Antibody replacements against a metal-sensing transcriptional repressor

The target is a metal-sensing transcriptional repressor from Eggerthellaceae, possibly one domain of it: MTDPTPAAQACCGKQKDTPRSDELQADLTRRINRAIGQLGGVKAMIEDNRYCGDVLTQLAAVESAVHAISGIVLTNHFHTCVVEQIQAGNEEIVDEALALVKKFSR

The starting antibody Fv, numbered sequentially along each chain: VH: DVQLQESGPSLVKPSQTLSLTCSVTGDTSIYDDWSWIRKFPGNRLEYMGYVNYSGIAIYNPSLKSRISITRDTSKNQYYLDLNSVTTEDTATYYCANHLGEYWGQGTLVTVSA VL: DIVLTQSPATLSVTPGNSVSLSCRASQSIYDHLHWYQQKSHESPRLLIKYASERESGIPSRFRGRGRGTRFRLSINSVETEDFGMYFCQQVWGPIDTFGGGTKLEIK

This is the structural model for those sequences.
Amino acid sequence: MTDPTPAAQACCGKQKDTPRSDELQADLTRRINRAIGQLGGVKAMIEDNRYCGDVLTQLAAVESAVHAISGIVLTNHFHTCVVEQIQAGNEEIVDEALALVKKFSR
Amino acid sequence: DVQLQESGPSLVKPSQTLSLTCSVTGDTSIYDDWSWIRKFPGNRLEYMGYVNYSGIAIYNPSLKSRISITRDTSKNQYYLDLNSVTTEDTATYYCANHLGEYWGQGTLVTVSA
Amino acid sequence: DIVLTQSPATLSVTPGNSVSLSCRASQSIYDHLHWYQQKSHESPRLLIKYASERESGIPSRFRGRGRGTRFRLSINSVETEDFGMYFCQQVWGPIDTFGGGTKLEIK
């Protein structure tokens, strides 16, 4: 009755079993593009010997932008892969999910 | 969809602080960032700055000593304070999401004695 | 700061004809340039993001291209609702900047 379907294989595949919505893909892409631009700006500030306080403020904003992207990705992972694995009876996915949360929270 | 509305005084005296509120309704994310932009007479746009979801603000260097952008996430409200205004600060003030997809209607603020 | 120079300042066109608007950056911004339209008494409307991606709901007659320092917005077969101001915005540098705008008017 219980099937030892490995949850790690389903979630560690190269592609998702459930594709992201077009809206989510567009949102992630826009946020990535904005972060790339912010880093380009920081590089220019460093090359121009700009005040370290201003550079650090920009870097903190970039860290926040990356953290937001990670949070959105993690949230989608819960709503898709984790739910699917629990519904399939793979309770081991809970341990994987907790490990990901720990990485995100540091 | 998302709607933004600017509110605040339409007339401010020189040397005072201009204070505006952006009220946001609709389908927003806890990770959204919010910007203030102004348009001067003569159709020149100036990006004033933004506040990110964690409360870090990035300001136009030309305004850095006078500007504060803050947020109250529980009210979904975002605030602009511009100190020591002069007649050169007369403009239409807009709030927008940082990605530029949604803009408020704008509010004209006149700085006059 | 990154300076954006738009040209021409004013462009007069008969509806049905095509136009091209220019935006030049003072340094490379890769493809990190947006285009906005603003009509009288309205807020700016995002048309093109990242040089060439049309925003949802924008007619296909609007087309953006460019990379690096030189960018263009083309409008094929201008319609009467297209008249107004057009602004470019760079989103590469530490703080965004806008071009001075191009006024598109009927002739």

All structures and binding effects here are computational predictions, not experimental measurements.

Step 1. What does VH I58L, in CDR-H2, do to the starting design?

Prediction: The variant is less likely to bind, by the model. Isoleucine lies against target T57, Q58 and A61, whereas leucine cannot be placed with confidence. The two are the same size but branch at different carbons, so shape may matter here, though the uncertain placement makes this tentative. The starting design remains the current lead.

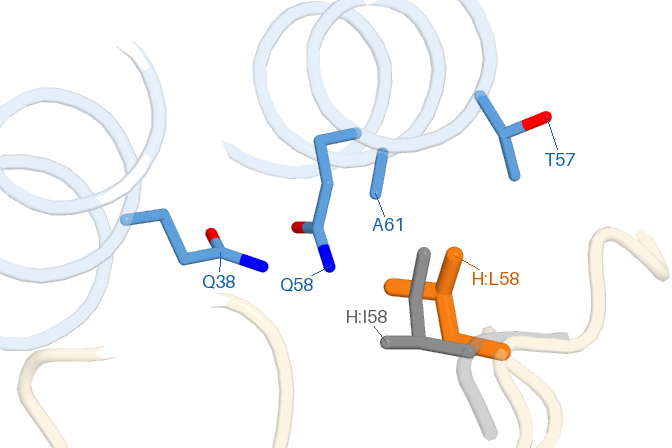
VH I58L near target Q38, T57, Q58 and A61, with the old side chain gray, the new one orange and target residues blue. Only one of the repeated predictions is pictured each time, with dashes for its possible hydrogen bonds; some don't hold up in repeat predictions, and the text doesn't count them.

Step 2. How does VH S54D, also in CDR-H2, compare with the current lead?

Prediction: This replacement is predicted to be advantageous. Serine and aspartate both hydrogen-bond to target S64, so the contacts alone do not explain the gain. A charged carboxylate may be a better acceptor for the target's hydroxyl. VH S54D is carried forward.

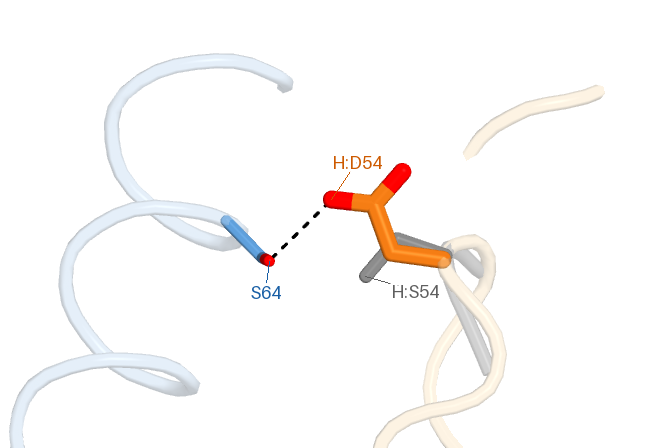
VH S54D beside target S64.

Step 3. What follows from VL D96S in CDR-L3?

Prediction: The model expects binding to stay about the same. Aspartate forms a salt bridge with target R34, while serine has no lasting contact. VH D33 now pairs with that arginine, which may compensate. VL H32 and VL Y50 gain contact with target N33 and R30 respectively, while VL V91 leaves R34 and hydrogen bonds from VL H32 and VL P94 are lost. The current lead is unchanged.

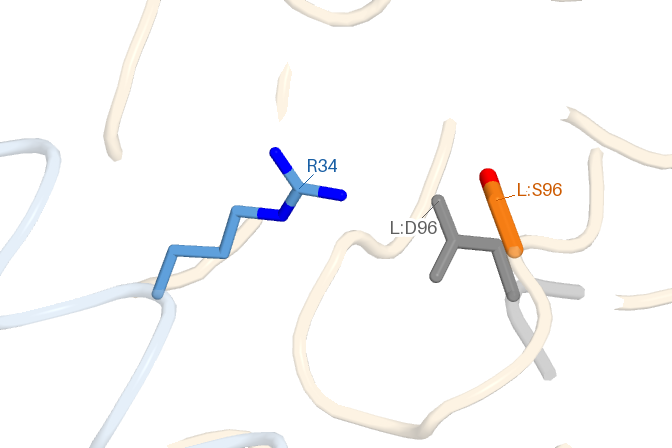
VL D96S beside target R34.

Step 4. How does the design fare with VH I56V in CDR-H2?

Prediction: Binding becomes less likely, by the model. Isoleucine covers target A60 and A61, but valine, a carbon shorter, keeps no consistent contact. Alanines project very little from a helix, so the binder probably has to supply the reach. The hydrogen bond from VL H32 to the backbone of target G37 also disappears. VH I56 stays.

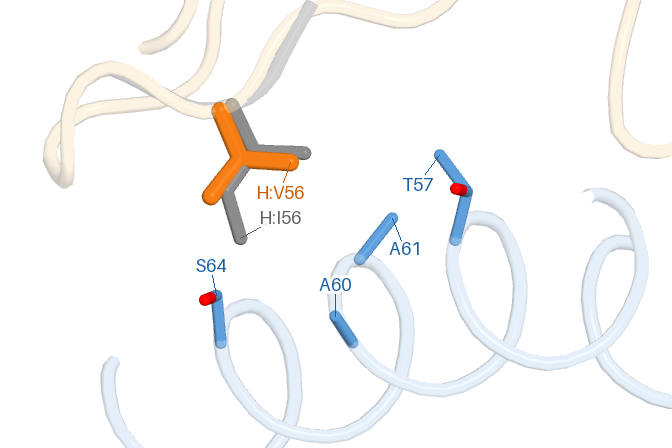
VH I56V with target T57, A60, A61 and S64.

Step 5. What is the effect of VH I58S?

Prediction: The replacement is predicted to be damaging. Serine hydrogen-bonds to target Q58 but gives up isoleucine's packing against T57, Q58 and A61. Hydrogen bonds from VH Y53 to the target A68 backbone and from the VL P94 backbone to target Q58 also go. The new polar contact seems a poor trade for a fitted nonpolar side chain, and it is not kept.

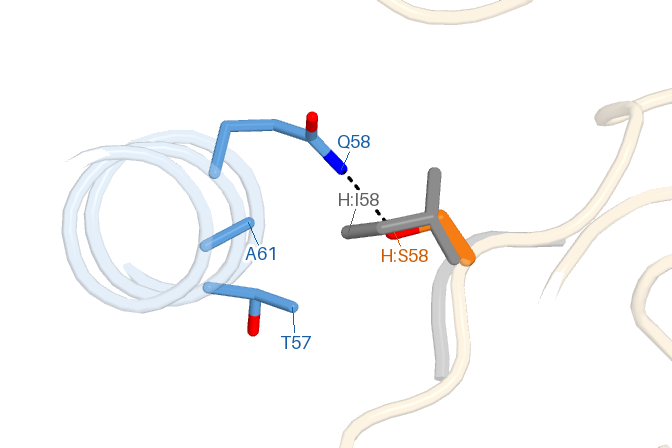
VH I58S with target T57, Q58 and A61.

Step 6. What happens with VL Y50S in CDR-L2?

Prediction: It is predicted to be tolerated, with little change either way. Tyrosine rests against target N33, and serine makes no stable contact. VL H32 moves into contact with N33 while losing its hydrogen bond to the target G37 backbone, so a neighbor may be covering for the missing ring. The current lead keeps tyrosine.

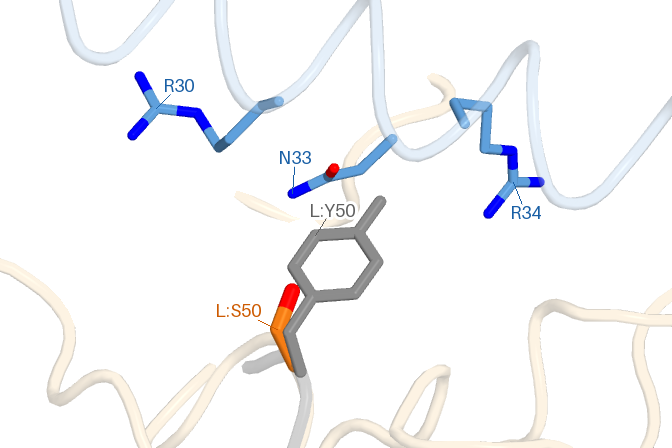
VL Y50S near target R30, N33 and R34.

Step 7. How does VH L99Y, in CDR-H3, affect the design?

Prediction: By the model, this variant is more likely to bind. Leucine only grazes target D27 and R30, whereas tyrosine settles against R30 and R34. An aromatic ring suits arginine, offering a broad face to both its carbon chain and its flat, charged tip. That plausibly outweighs the lost hydrogen bond from VL H32 to the target G37 backbone. The current lead becomes VH S54D + VH L99Y.

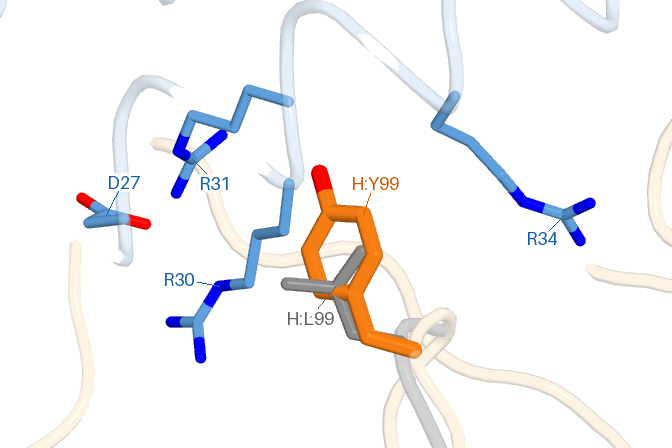
VH L99Y with target D27, R30, R31 and R34.

Step 8. Where does VH D54L stand against the current lead?

Prediction: The model makes it less likely to bind. Aspartate both touches and hydrogen-bonds to target S64, while leucine can only touch it. In addition, VH I56 loses target A61, and the salt bridge between framework residue VH K64 and target D54 breaks. Together with step 2, this suggests that the position needs a hydrogen-bonding group. Aspartate is retained.

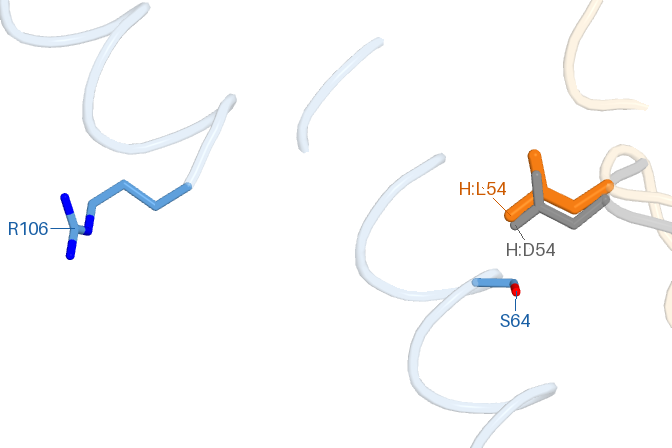
VH D54L with target S64 and R106.

Step 9. What does VH Y31R do in CDR-H1?

Prediction: A damaging effect is predicted. Both residues lie against target A68, G71 and I72 and hydrogen-bond through their backbone to target R31, so the contacts do not account for the difference. A ring may cover this nonpolar patch better than a flexible, charged chain, and a positive charge may be unwelcome near R31. VH Y31 stays.

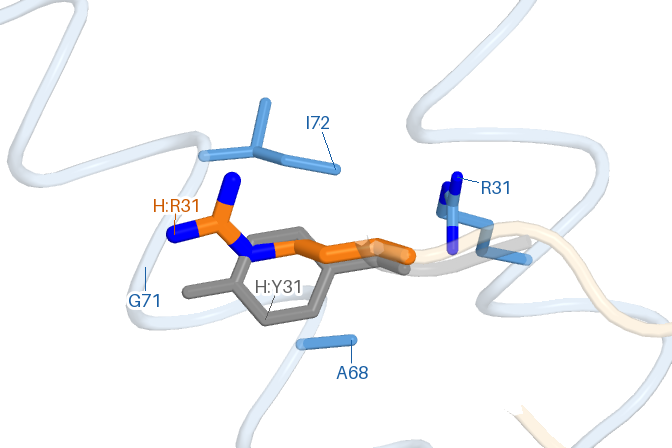
VH Y31R with target R31, A68, G71 and I72.

Step 10. How does the neighboring replacement VH D32P turn out?

Prediction: Proline is predicted to be tolerated, leaving the design about level. The aspartate's salt bridge to target R31 goes, and proline has no regular contact of its own. VH Y53 also loses its hydrogen bond to the target A68 backbone. However, VH S29 gains a hydrogen bond to R31, perhaps offsetting these losses. The current lead is unchanged.

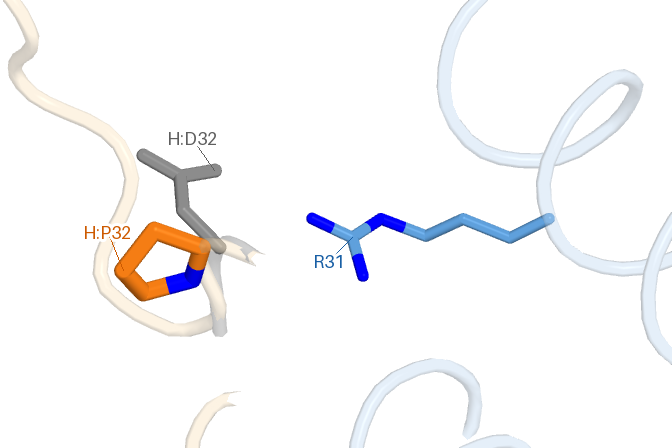
VH D32P beside target R31.

Step 11. What comes of VH I56Y?

Prediction: This variant is less likely to bind, by the model. Isoleucine spans target A60 and A61, but tyrosine meets only A60, and VH D54 no longer sits snugly against target S64. Since the smaller valine also loses ground, the site appears to reward a particular fit more than bulk. Isoleucine is kept.

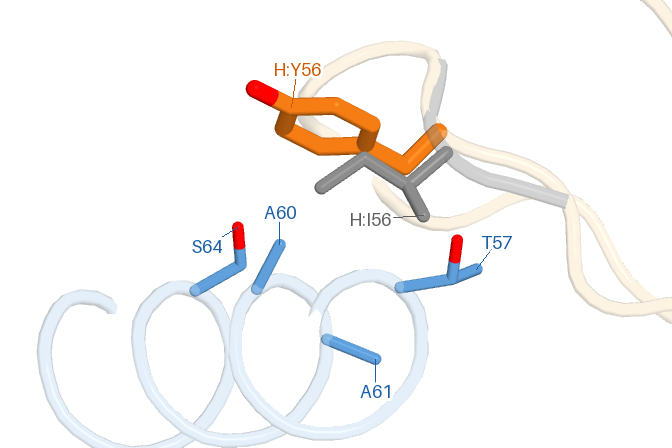
VH I56Y with target T57, A60, A61 and S64.

Step 12. What does VL Y50S do now that the current lead carries VH L99Y?

Prediction: Once again it is predicted to be tolerated, with no clear gain. Serine just brushes target N33, where tyrosine makes fuller contact, and VL H32 picks up target I36. The same outcome in both backgrounds suggests that this ring is dispensable. The replacement is not carried forward.

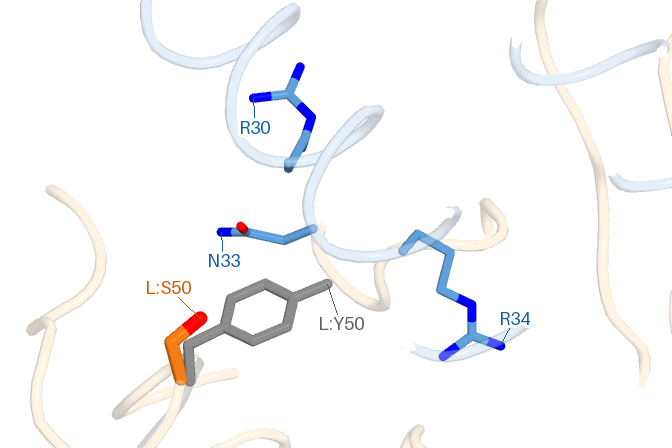
VL Y50S near target R30, N33 and R34.

Step 13. How does VH N52L, in CDR-H2, compare?

Prediction: The model predicts a damaging change. Asparagine hydrogen-bonds to target S64, while leucine, similar in size but nonpolar, leans on target A61 instead. VH Y53 loses its hydrogen bond to the target A68 backbone, and VH D54 loses its close fit against S64. The amide may therefore help seat the loop as well as pair with the serine. VH N52 stays.

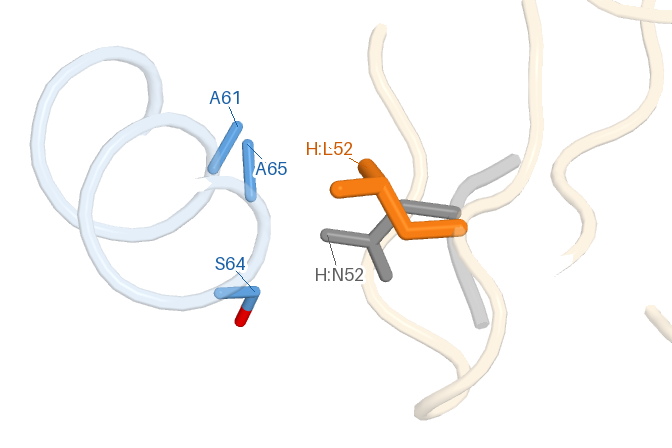
VH N52L with target A61, S64 and A65.

Step 14. What is the result of VH I58H?

Prediction: The variant is far less likely to bind, by the model. Of isoleucine's partners, target T57, Q58 and A61, histidine keeps only A61. The losses spread along CDR-H2: VH I56 leaves target A60, VH D54 fits less closely against S64, and VH Y53 loses its hydrogen bond to the A68 backbone. A flat, polar ring seems to unsettle the loop. With leucine and serine also faring worse, isoleucine's shape and nonpolar character both appear important, and it stays.

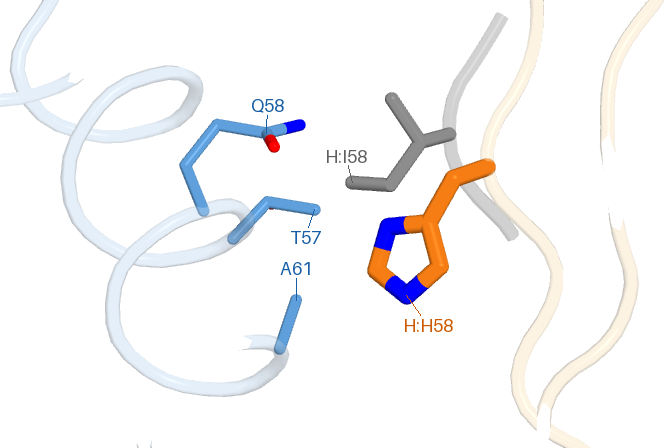
VH I58H with target T57, Q58 and A61.

Step 15. What does VL P94S do in CDR-L3?

Prediction: Serine is predicted to be advantageous. Like proline, it lies against target G41 and M45 and hydrogen-bonds through its backbone to target Q58, so the contacts leave the gain unexplained. Removing proline's ring may let the loop settle more comfortably. The replacement is carried forward.

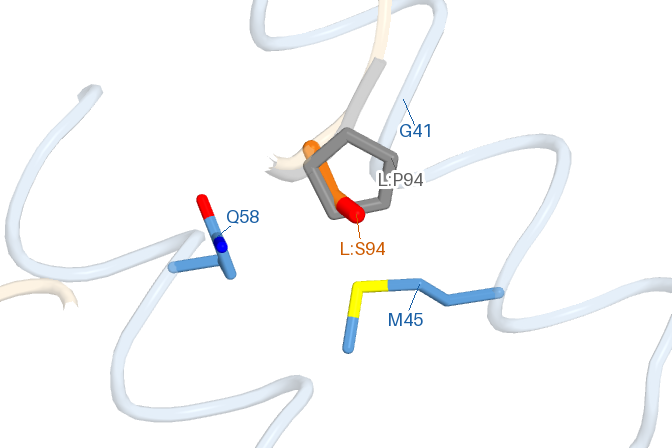
VL P94S with target G41, M45 and Q58.

The best design overall is VH S54D + VH L99Y + VL P94S. By the model, it is far more likely to bind than the starting design, although confidence in its predicted interface is only moderate.

Its sequence is: VH: DVQLQESGPSLVKPSQTLSLTCSVTGDTSIYDDWSWIRKFPGNRLEYMGYVNYDGIAIYNPSLKSRISITRDTSKNQYYLDLNSVTTEDTATYYCANHYGEYWGQGTLVTVSA VL: DIVLTQSPATLSVTPGNSVSLSCRASQSIYDHLHWYQQKSHESPRLLIKYASERESGIPSRFRGRGRGTRFRLSINSVETEDFGMYFCQQVWGSIDTFGGGTKLEIK

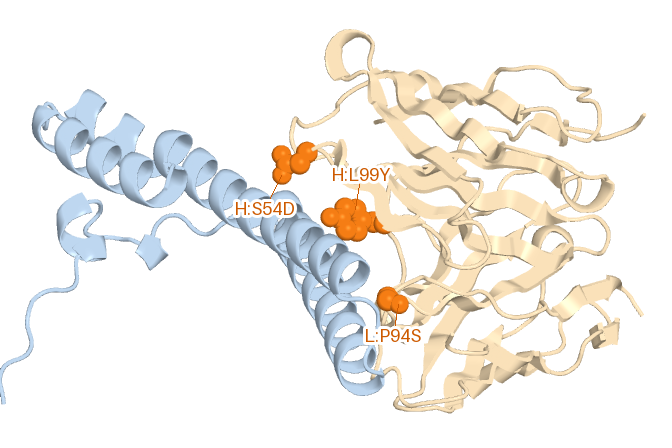
The whole final complex, with the target pale blue, the binder pale orange and side chains that differ from the start as orange spheres.

For this helical target surface, the predictions favor a closely fitted CDR-H2. Isoleucines at VH 56 and VH 58 cover target T57, Q58, A60 and A61, and hydrogen-bonding side chains, asparagine at VH 52 and aspartate at VH 54, meet target S64. They also favor tyrosine at VH 31 over target A68, G71 and I72, tyrosine at VH 99 against target R30, R31 and R34, and serine over proline at VL 94 beside target G41 and M45.

There appears to be more freedom at VL 50, and the salt bridges from VH D32 and VL D96 can each be given up when another residue takes over the arginine. The predictions argue against resizing or reshaping either isoleucine, especially with histidine at VH 58, against leucine in place of the polar partners of target S64, and against arginine at VH 31.